# Editing a nanobody against a PaaA-like domain

The target is a PaaA-like N-terminal domain-containing protein from Rhizobium.

Target sequence: MHYFKPSLKRSHQVFVAGDGSIWIGKDSGKSKKIIQSPPPWVTGLVSKLDGEHTIPRILSELKSERYDLTKCDVQDFVSALAGCGLIEES

Starting nanobody, numbered sequentially: QVQLQESGGGLVQAGGSLRLSCAASGTLSSNNIMGWYRQAPGKERELVASINTGGRTNYADSVKGRFTISRDNAKNTVYLQMNSLKPEDTAVYYCAVFDVDGDGDIRLVFYWGQGTQVTVSS

This is the structural model for those sequences.
């Protein structure tokens, strides 16, 4: 499945905890998801899942932040998040 | 709980080769991504290569054509064959596993090894 402008679900908010973990979920929901111990490029990627960036643009911005990533790295991670129900369906 | 043990690092002359191994203990989901990161002094830990359970690989541009990642799903072991090594490859190499546990109290976890030093002398 290909995403044109991937976005986290609009009902979900993102919080980066002091230990670097990424918490994604509804404010009062019990279905929070946690990305534990992510490398910095993952934190950067999640911040760009706003429905306004194409995959190539996300990659370009991550490369400008000095992450040596490929388009497939970005696509694979977005697909993993989608498999967990965190990505808006297009 | 998954634990990772790297091996195979060392000192090698430029142009040489090394093979890194990383065995994962514990239970992994059927949808995990194994990979290698490296960290040179004063730099952030960067992705070098990754491989999913189906064998799809990704490489950083700086290592493409010189490094090959592979995995043995039966042994939960990931390998990094490093050829044509350059002094710029000198770093601590970390095994990483990204595991997506699926349903329930879902956690998306990066597990990290302790690291193995690779030093490439000119």
């Amino acid at each position: 499945m290909h995403y044109f402008k991937p976005s986290l679900k609009r009902s979900h908010q993102v919080f980066v905890a002091g230990d670097g973990s990424i918490w994604i979920g509804k404010d009062s929901g019990k279905s929070k998801k946690i990305i534990q111990s992510p490398p910095p490029w993952v934190t950067g990627l999640v911040s760009k899942l706003d429905g306004e960036h194409t995959i190539p643009r996300i990659l370009s911005e991550l490369k400008s932040e000095r992450y040596d990533l490929t388009k497939c790295d970005v696509q694979d991670f977005v697909s993993a998040l989608a498999g967990c129900g965190l990505i808006e369906e297009s | 709980q998954v634990q990772l043990q790297e091996s195979g690092g060392g000192l090698v002359q430029a142009g040489g080769s090394l093979r890194l191994s990383c065995a994962a203990s514990g239970t992994l989901s059927s949808n995990n991504i194994m990979g290698w990161y490296r960290q040179a002094p004063g730099k952030e830990r960067e992705l070098v290569a990754s491989i999913n359970t189906g064998g799809r690989t990704n490489y950083a541009d700086s290592v493409k054509g010189r490094f090959t990642i592979s995995r043995d799903n039966a042994k939960n072991t990931v390998y990094l064959q490093m050829n044509s090594l350059k002094p710029e490859d000198t770093a601590v190499y970390y095994c990483a596993v990204f595991d997506v546990d699926g349903d329930g109290d879902i956690r998306l976890v990066f597990y990290w090894g302790q690291g193995t030093q690779v030093t490439v002398s000119s």

Every structure and effect described here is computed rather than measured.

## Candidate 1: S50R and N58W

In the binder's CDR2, S50 grazes target D73, and N58 hydrogen-bonds to target D73 and D76. Carrying both edits, the binder forms a predicted interaction far weaker than that of the incumbent, the best design so far. No reliable pose emerges. Two bulky side chains may crowd this acidic patch.

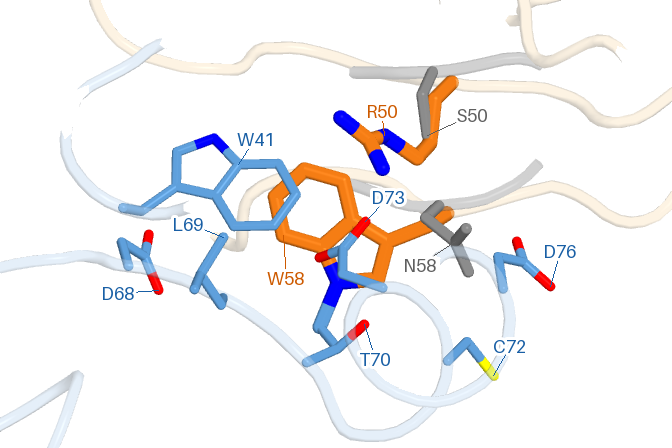
S50R and N58W near target D73 and D76, with old side chains gray, new ones orange and target residues blue. These views use one predicted model apiece and draw its polar contacts as dashes; a bond that most other predictions lack is treated as absent in the text.

## Candidate 2: T57A and V109I

T57 in CDR2 has no steady target contact, while V109 in CDR3 rests against target Q36. The variant is predicted to show stronger binding and becomes the incumbent. I109 still meets Q36, and framework E44 gains packing on target P40. Isoleucine may cover Q36 better, but neither edit is isolated.

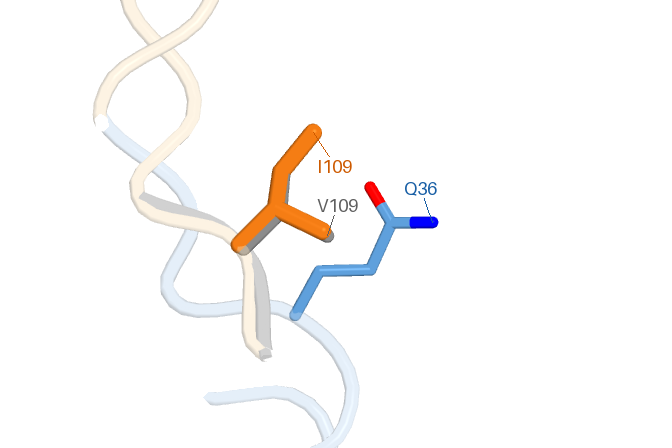
V109I beside target Q36.

## Candidate 3: D105S and L108P

In CDR3, D105 brushes target K32. L108 forms backbone hydrogen bonds with target I34 and Q36 and packs against I35 and C84. Given these edits, the variant is expected to fall far short of the incumbent. Its pose is uncertain. Proline lacks an amide hydrogen and may disrupt the strand pairing.

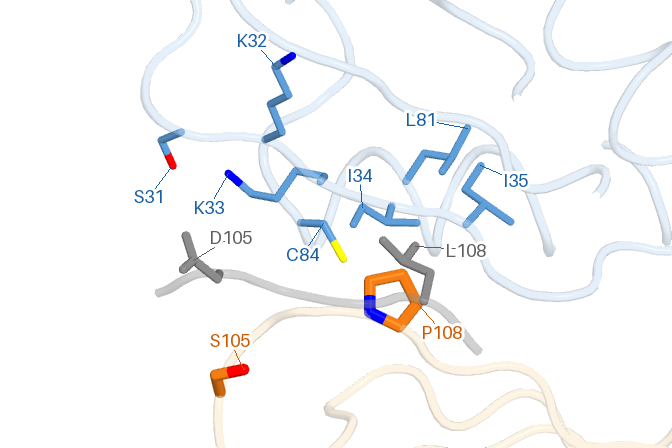
L108P and D105S laid onto the earlier pose, near target K32, I34 and I35.

## Candidate 4: N58P and L108Q

Binder N58 touches target C72 and hydrogen-bonds to D73 and D76, while L108 pairs with the target strand. The edits are expected to leave affinity about intact, and the incumbent stays. P58 packs against target T70, C72 and D73, and Q108 only skims I34 and Q36. New contacts, including binder F98 on target L81 and a backbone bond from binder D105 to target K32, may offset the losses.

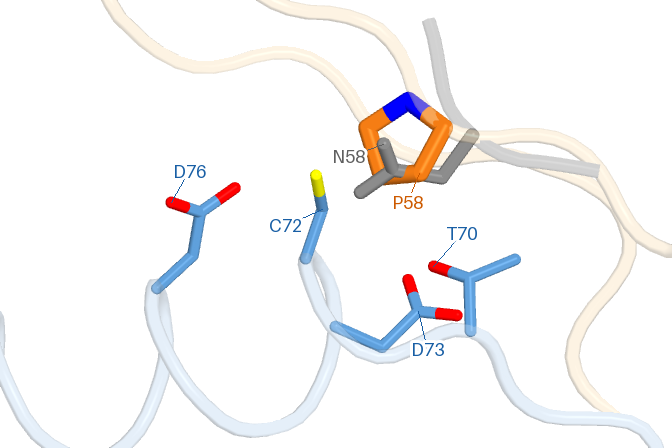
N58P beside target T70, C72, D73 and D76.

## Candidate 5: F110W

F110 in CDR3 bonds to the backbone of target Q36 and lies against I35, S37, P38, P39, V42 and F77. Carrying F110W, the binder forms a stronger modelled interaction, making this the incumbent. W110 keeps all those contacts except I35, and binder L108 now also reaches target F77 and A80. The larger ring probably fills this mostly nonpolar pocket better.

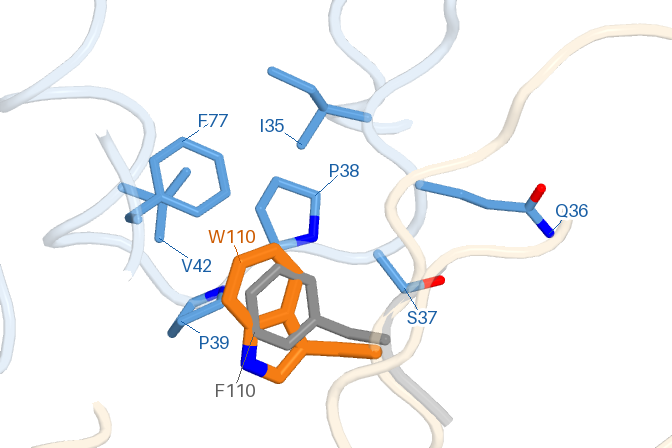
F110W among target P38, P39, V42 and F77.

## Candidate 6: N58T and F98Y

Binder N58 hydrogen-bonds to target D73, and F98 in CDR3 packs against target F77 and A80. The variant is predicted to bind far more weakly than the incumbent. T58 retains the D73 bond, while Y98 touches only F77. A hydroxyl may suit that nonpolar surface poorly, though either edit could be responsible.

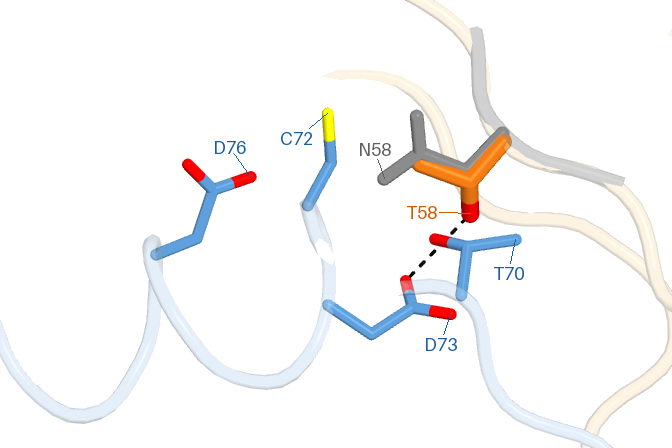
N58T beside target D73 and D76.

## Candidate 7: W110A

Binder W110 occupies the pocket lined by target P38, P39, V42 and F77. Given W110A, the variant is expected to fall far behind the incumbent. The model finds no dependable pose, probably because a methyl group leaves the pocket empty.

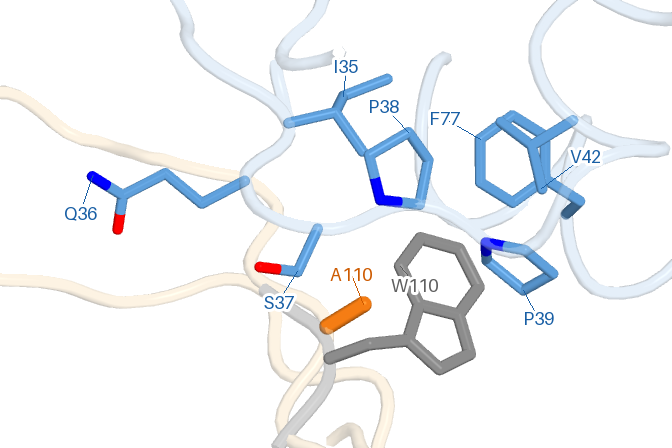
W110A among target P38, P39, V42 and F77.

## Candidate 8: W110L

Leucine replaces the same binder ring, which covers target P38 and P39. W110L is expected to lower affinity sharply. Again the pose is unresolved. Hydrophobicity alone seems insufficient without a broad, flat face against the prolines.

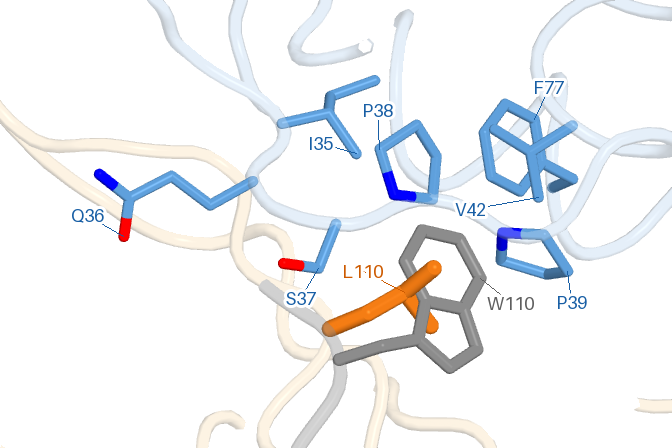
W110L near target P38, P39 and F77.

## Candidate 9: R56H and F98W

R56 in CDR2 forms a salt bridge with target D76, and binder F98 contacts target F77 and A80. Carrying both edits, the binder forms a far weaker predicted interaction. W98 keeps both contacts, but H56 merely grazes target C72, and binder L108 loses target A80. The missing salt bridge and crowding by tryptophan are both plausible causes.

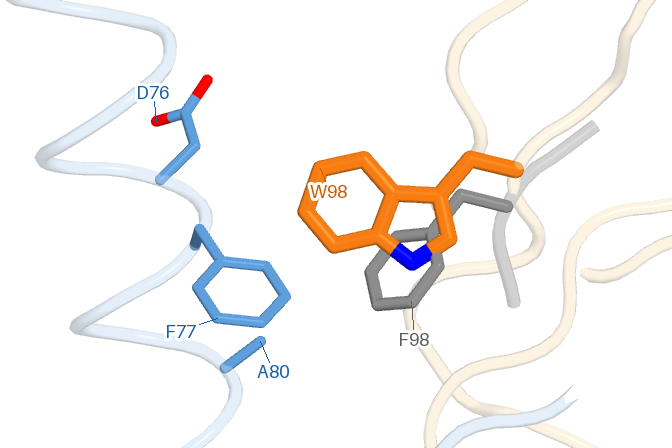
F98W beside target D76, F77 and A80.

## Candidate 10: L108W and W110V

Binder L108 packs against target I35, F77, A80 and C84, next to W110 in its pocket. The variant is predicted to show far weaker binding than the incumbent. It has no trustworthy pose. Valine probably underfills the pocket, and a ring at 108 apparently cannot compensate.

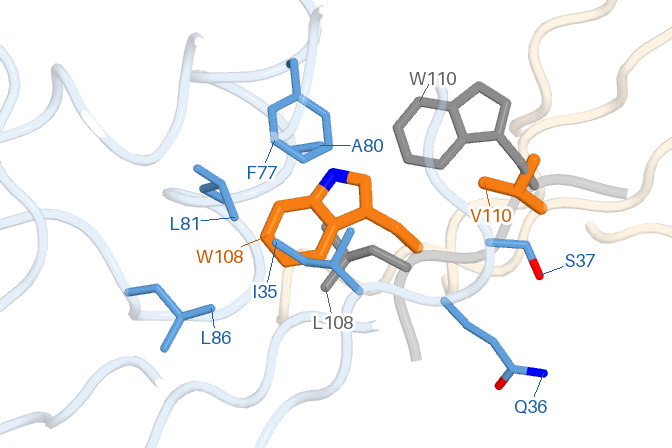
L108W and W110V laid onto the earlier pose, near target I35, F77 and A80.

## Candidate 11: W110Y

Binder W110 spans target S37 to P39, V42 and F77. Given W110Y, the variant is expected to trail the incumbent by a wide margin. Y110 keeps these contacts and adds target I35, but binder F98 and L108 both lose target A80, and L108 loses F77. Phenylalanine makes similar contacts, so the hydroxyl may be an added burden.

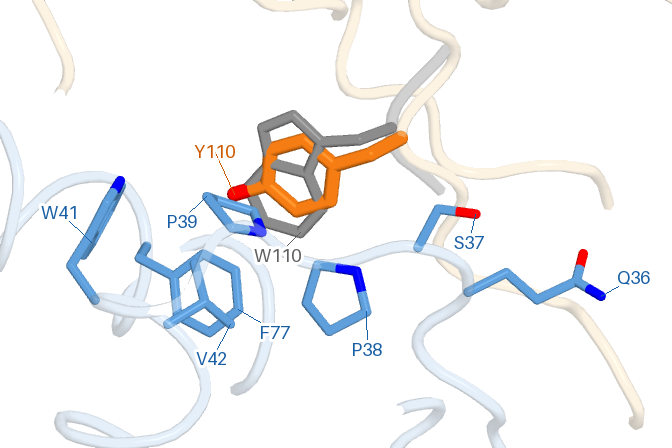
W110Y among target P39, W41, V42 and F77.

## Candidate 12: I33M and G102R

I33 in CDR1 lightly touches target D76, and G102 in CDR3 has no steady contact. The pair is expected to raise affinity and joins the incumbent. M33 still only brushes D76, R102 skims target G83 and C84, and binder N58 regains its hydrogen bond to D76. These modest changes do not clearly explain the gain.

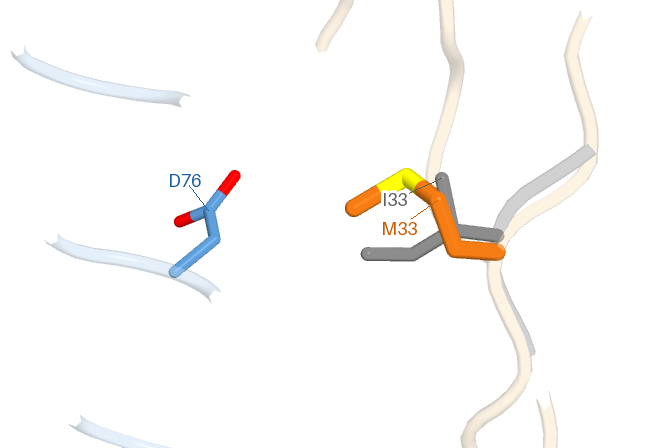
I33M beside target D76.

## Candidate 13: R102H and I109P

Binder R102 skims target G83 and C84, while I109 rests on target Q36. Carrying these edits, the binder forms a far weaker modelled interaction. No pose is convincing. Proline may distort the backbone between binder residues 108 and 110, though R102H could contribute.

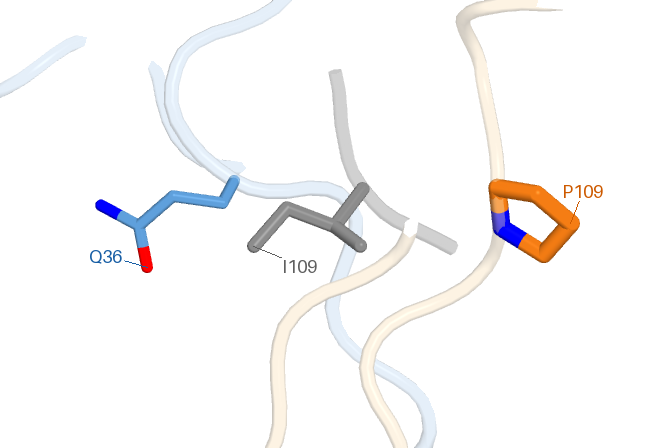
I109P beside target Q36.

## Candidate 14: M33I and D101R

Binder M33 grazes target D76, and D101 in CDR3 has no steady contact. The variant is predicted to bind on par with the incumbent, which stays. Neither new residue engages the target steadily. This hints that G102R drives the earlier gain, unless D101R masks a loss.

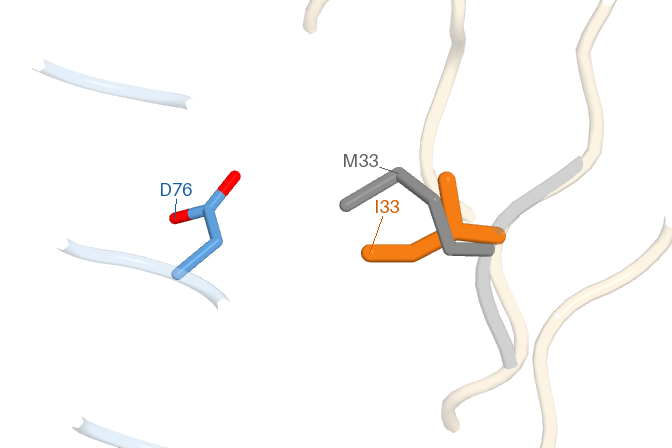
M33I near target D76.

## Candidate 15: L108K

Binder L108 sits among target I35, F77, A80 and C84. Given L108K, the variant is expected to fall well below the incumbent. Its placement is unreliable. Burying a charge here is probably costly, whereas neutral glutamine is tolerated alongside N58P.

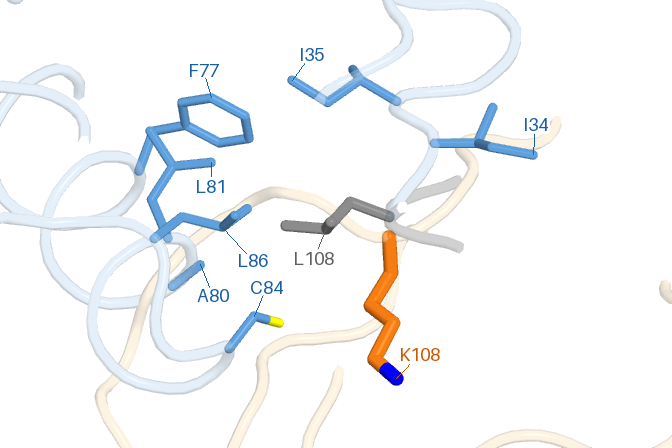
L108K laid onto the earlier pose, near target I35, F77, A80 and C84.

## Candidate 16: R102L and L108T

Binder R102 brushes target C84, which L108 covers along with I35, F77 and A80. The edits are expected to lower affinity greatly. L102 packs against C84, and T108 keeps the backbone bonds but packs only on I35. Binder N58 also loses its bond to target D73. Threonine may be too short to reach the target helix, though its effect is not isolated.

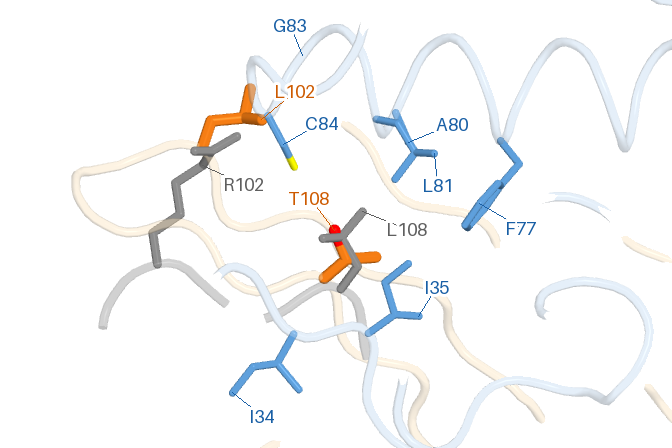
L108T and R102L near target I35, A80 and C84.

## Candidate 17: L108I

Binder L108 bridges the target's strand at I35 and its helix at F77, A80 and C84. Carrying L108I, the binder forms a weaker predicted interaction than the incumbent. I108 retains the backbone bonds, I35 and C84, but loses F77 and A80. Branching nearer the backbone probably limits its reach.

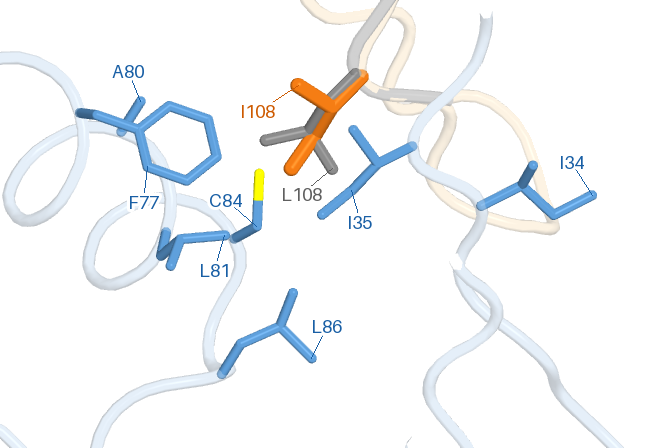
L108I among target I35, F77, A80 and C84.

## What this target wants

The best design is candidate 12, carrying I33M, T57A, G102R, V109I and F110W. It is predicted to bind far better than the start, in a confidently modelled pose.

Final sequence: QVQLQESGGGLVQAGGSLRLSCAASGTLSSNNMMGWYRQAPGKERELVASINTGGRANYADSVKGRFTISRDNAKNTVYLQMNSLKPEDTAVYYCAVFDVDRDGDIRLIWYWGQGTQVTVSS

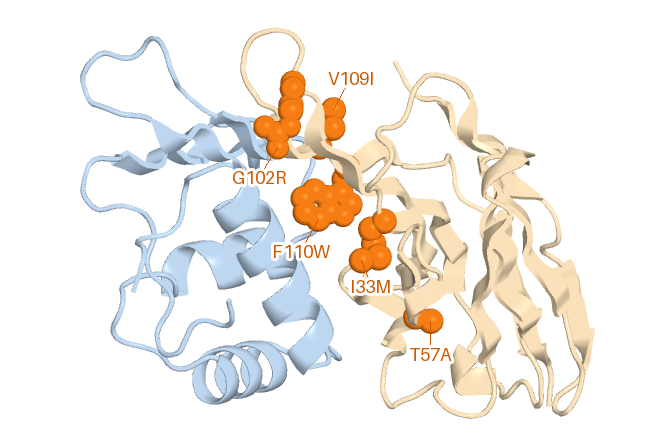
The final complex, with the target pale blue, the binder pale orange and side chains that differ from the start as orange spheres.

The predictions favor a CDR3 strand whose residues 106, 108 and 110 pair with the backbone of target I34 and Q36. Position 110 needs a large aromatic against target P38, P39, V42 and F77, preferably tryptophan. Leucine at 108 and phenylalanine at 98 cover the nonpolar surface around target F77 and A80.

In CDR2, the favored design meets acidic target D73 and D76 with R56 and N58, although the evidence there comes from paired edits. Its framework stays unedited, with Y37 and W112 on target P39, L47 on target L69, and residues 60 to 62 beside target D68.

The predictions argue against aliphatic residues or tyrosine at 110, and lysine or isoleucine at 108. Less certainly, they discourage proline at 108 or 109, larger rings at 98, and added bulk at 50 and 58.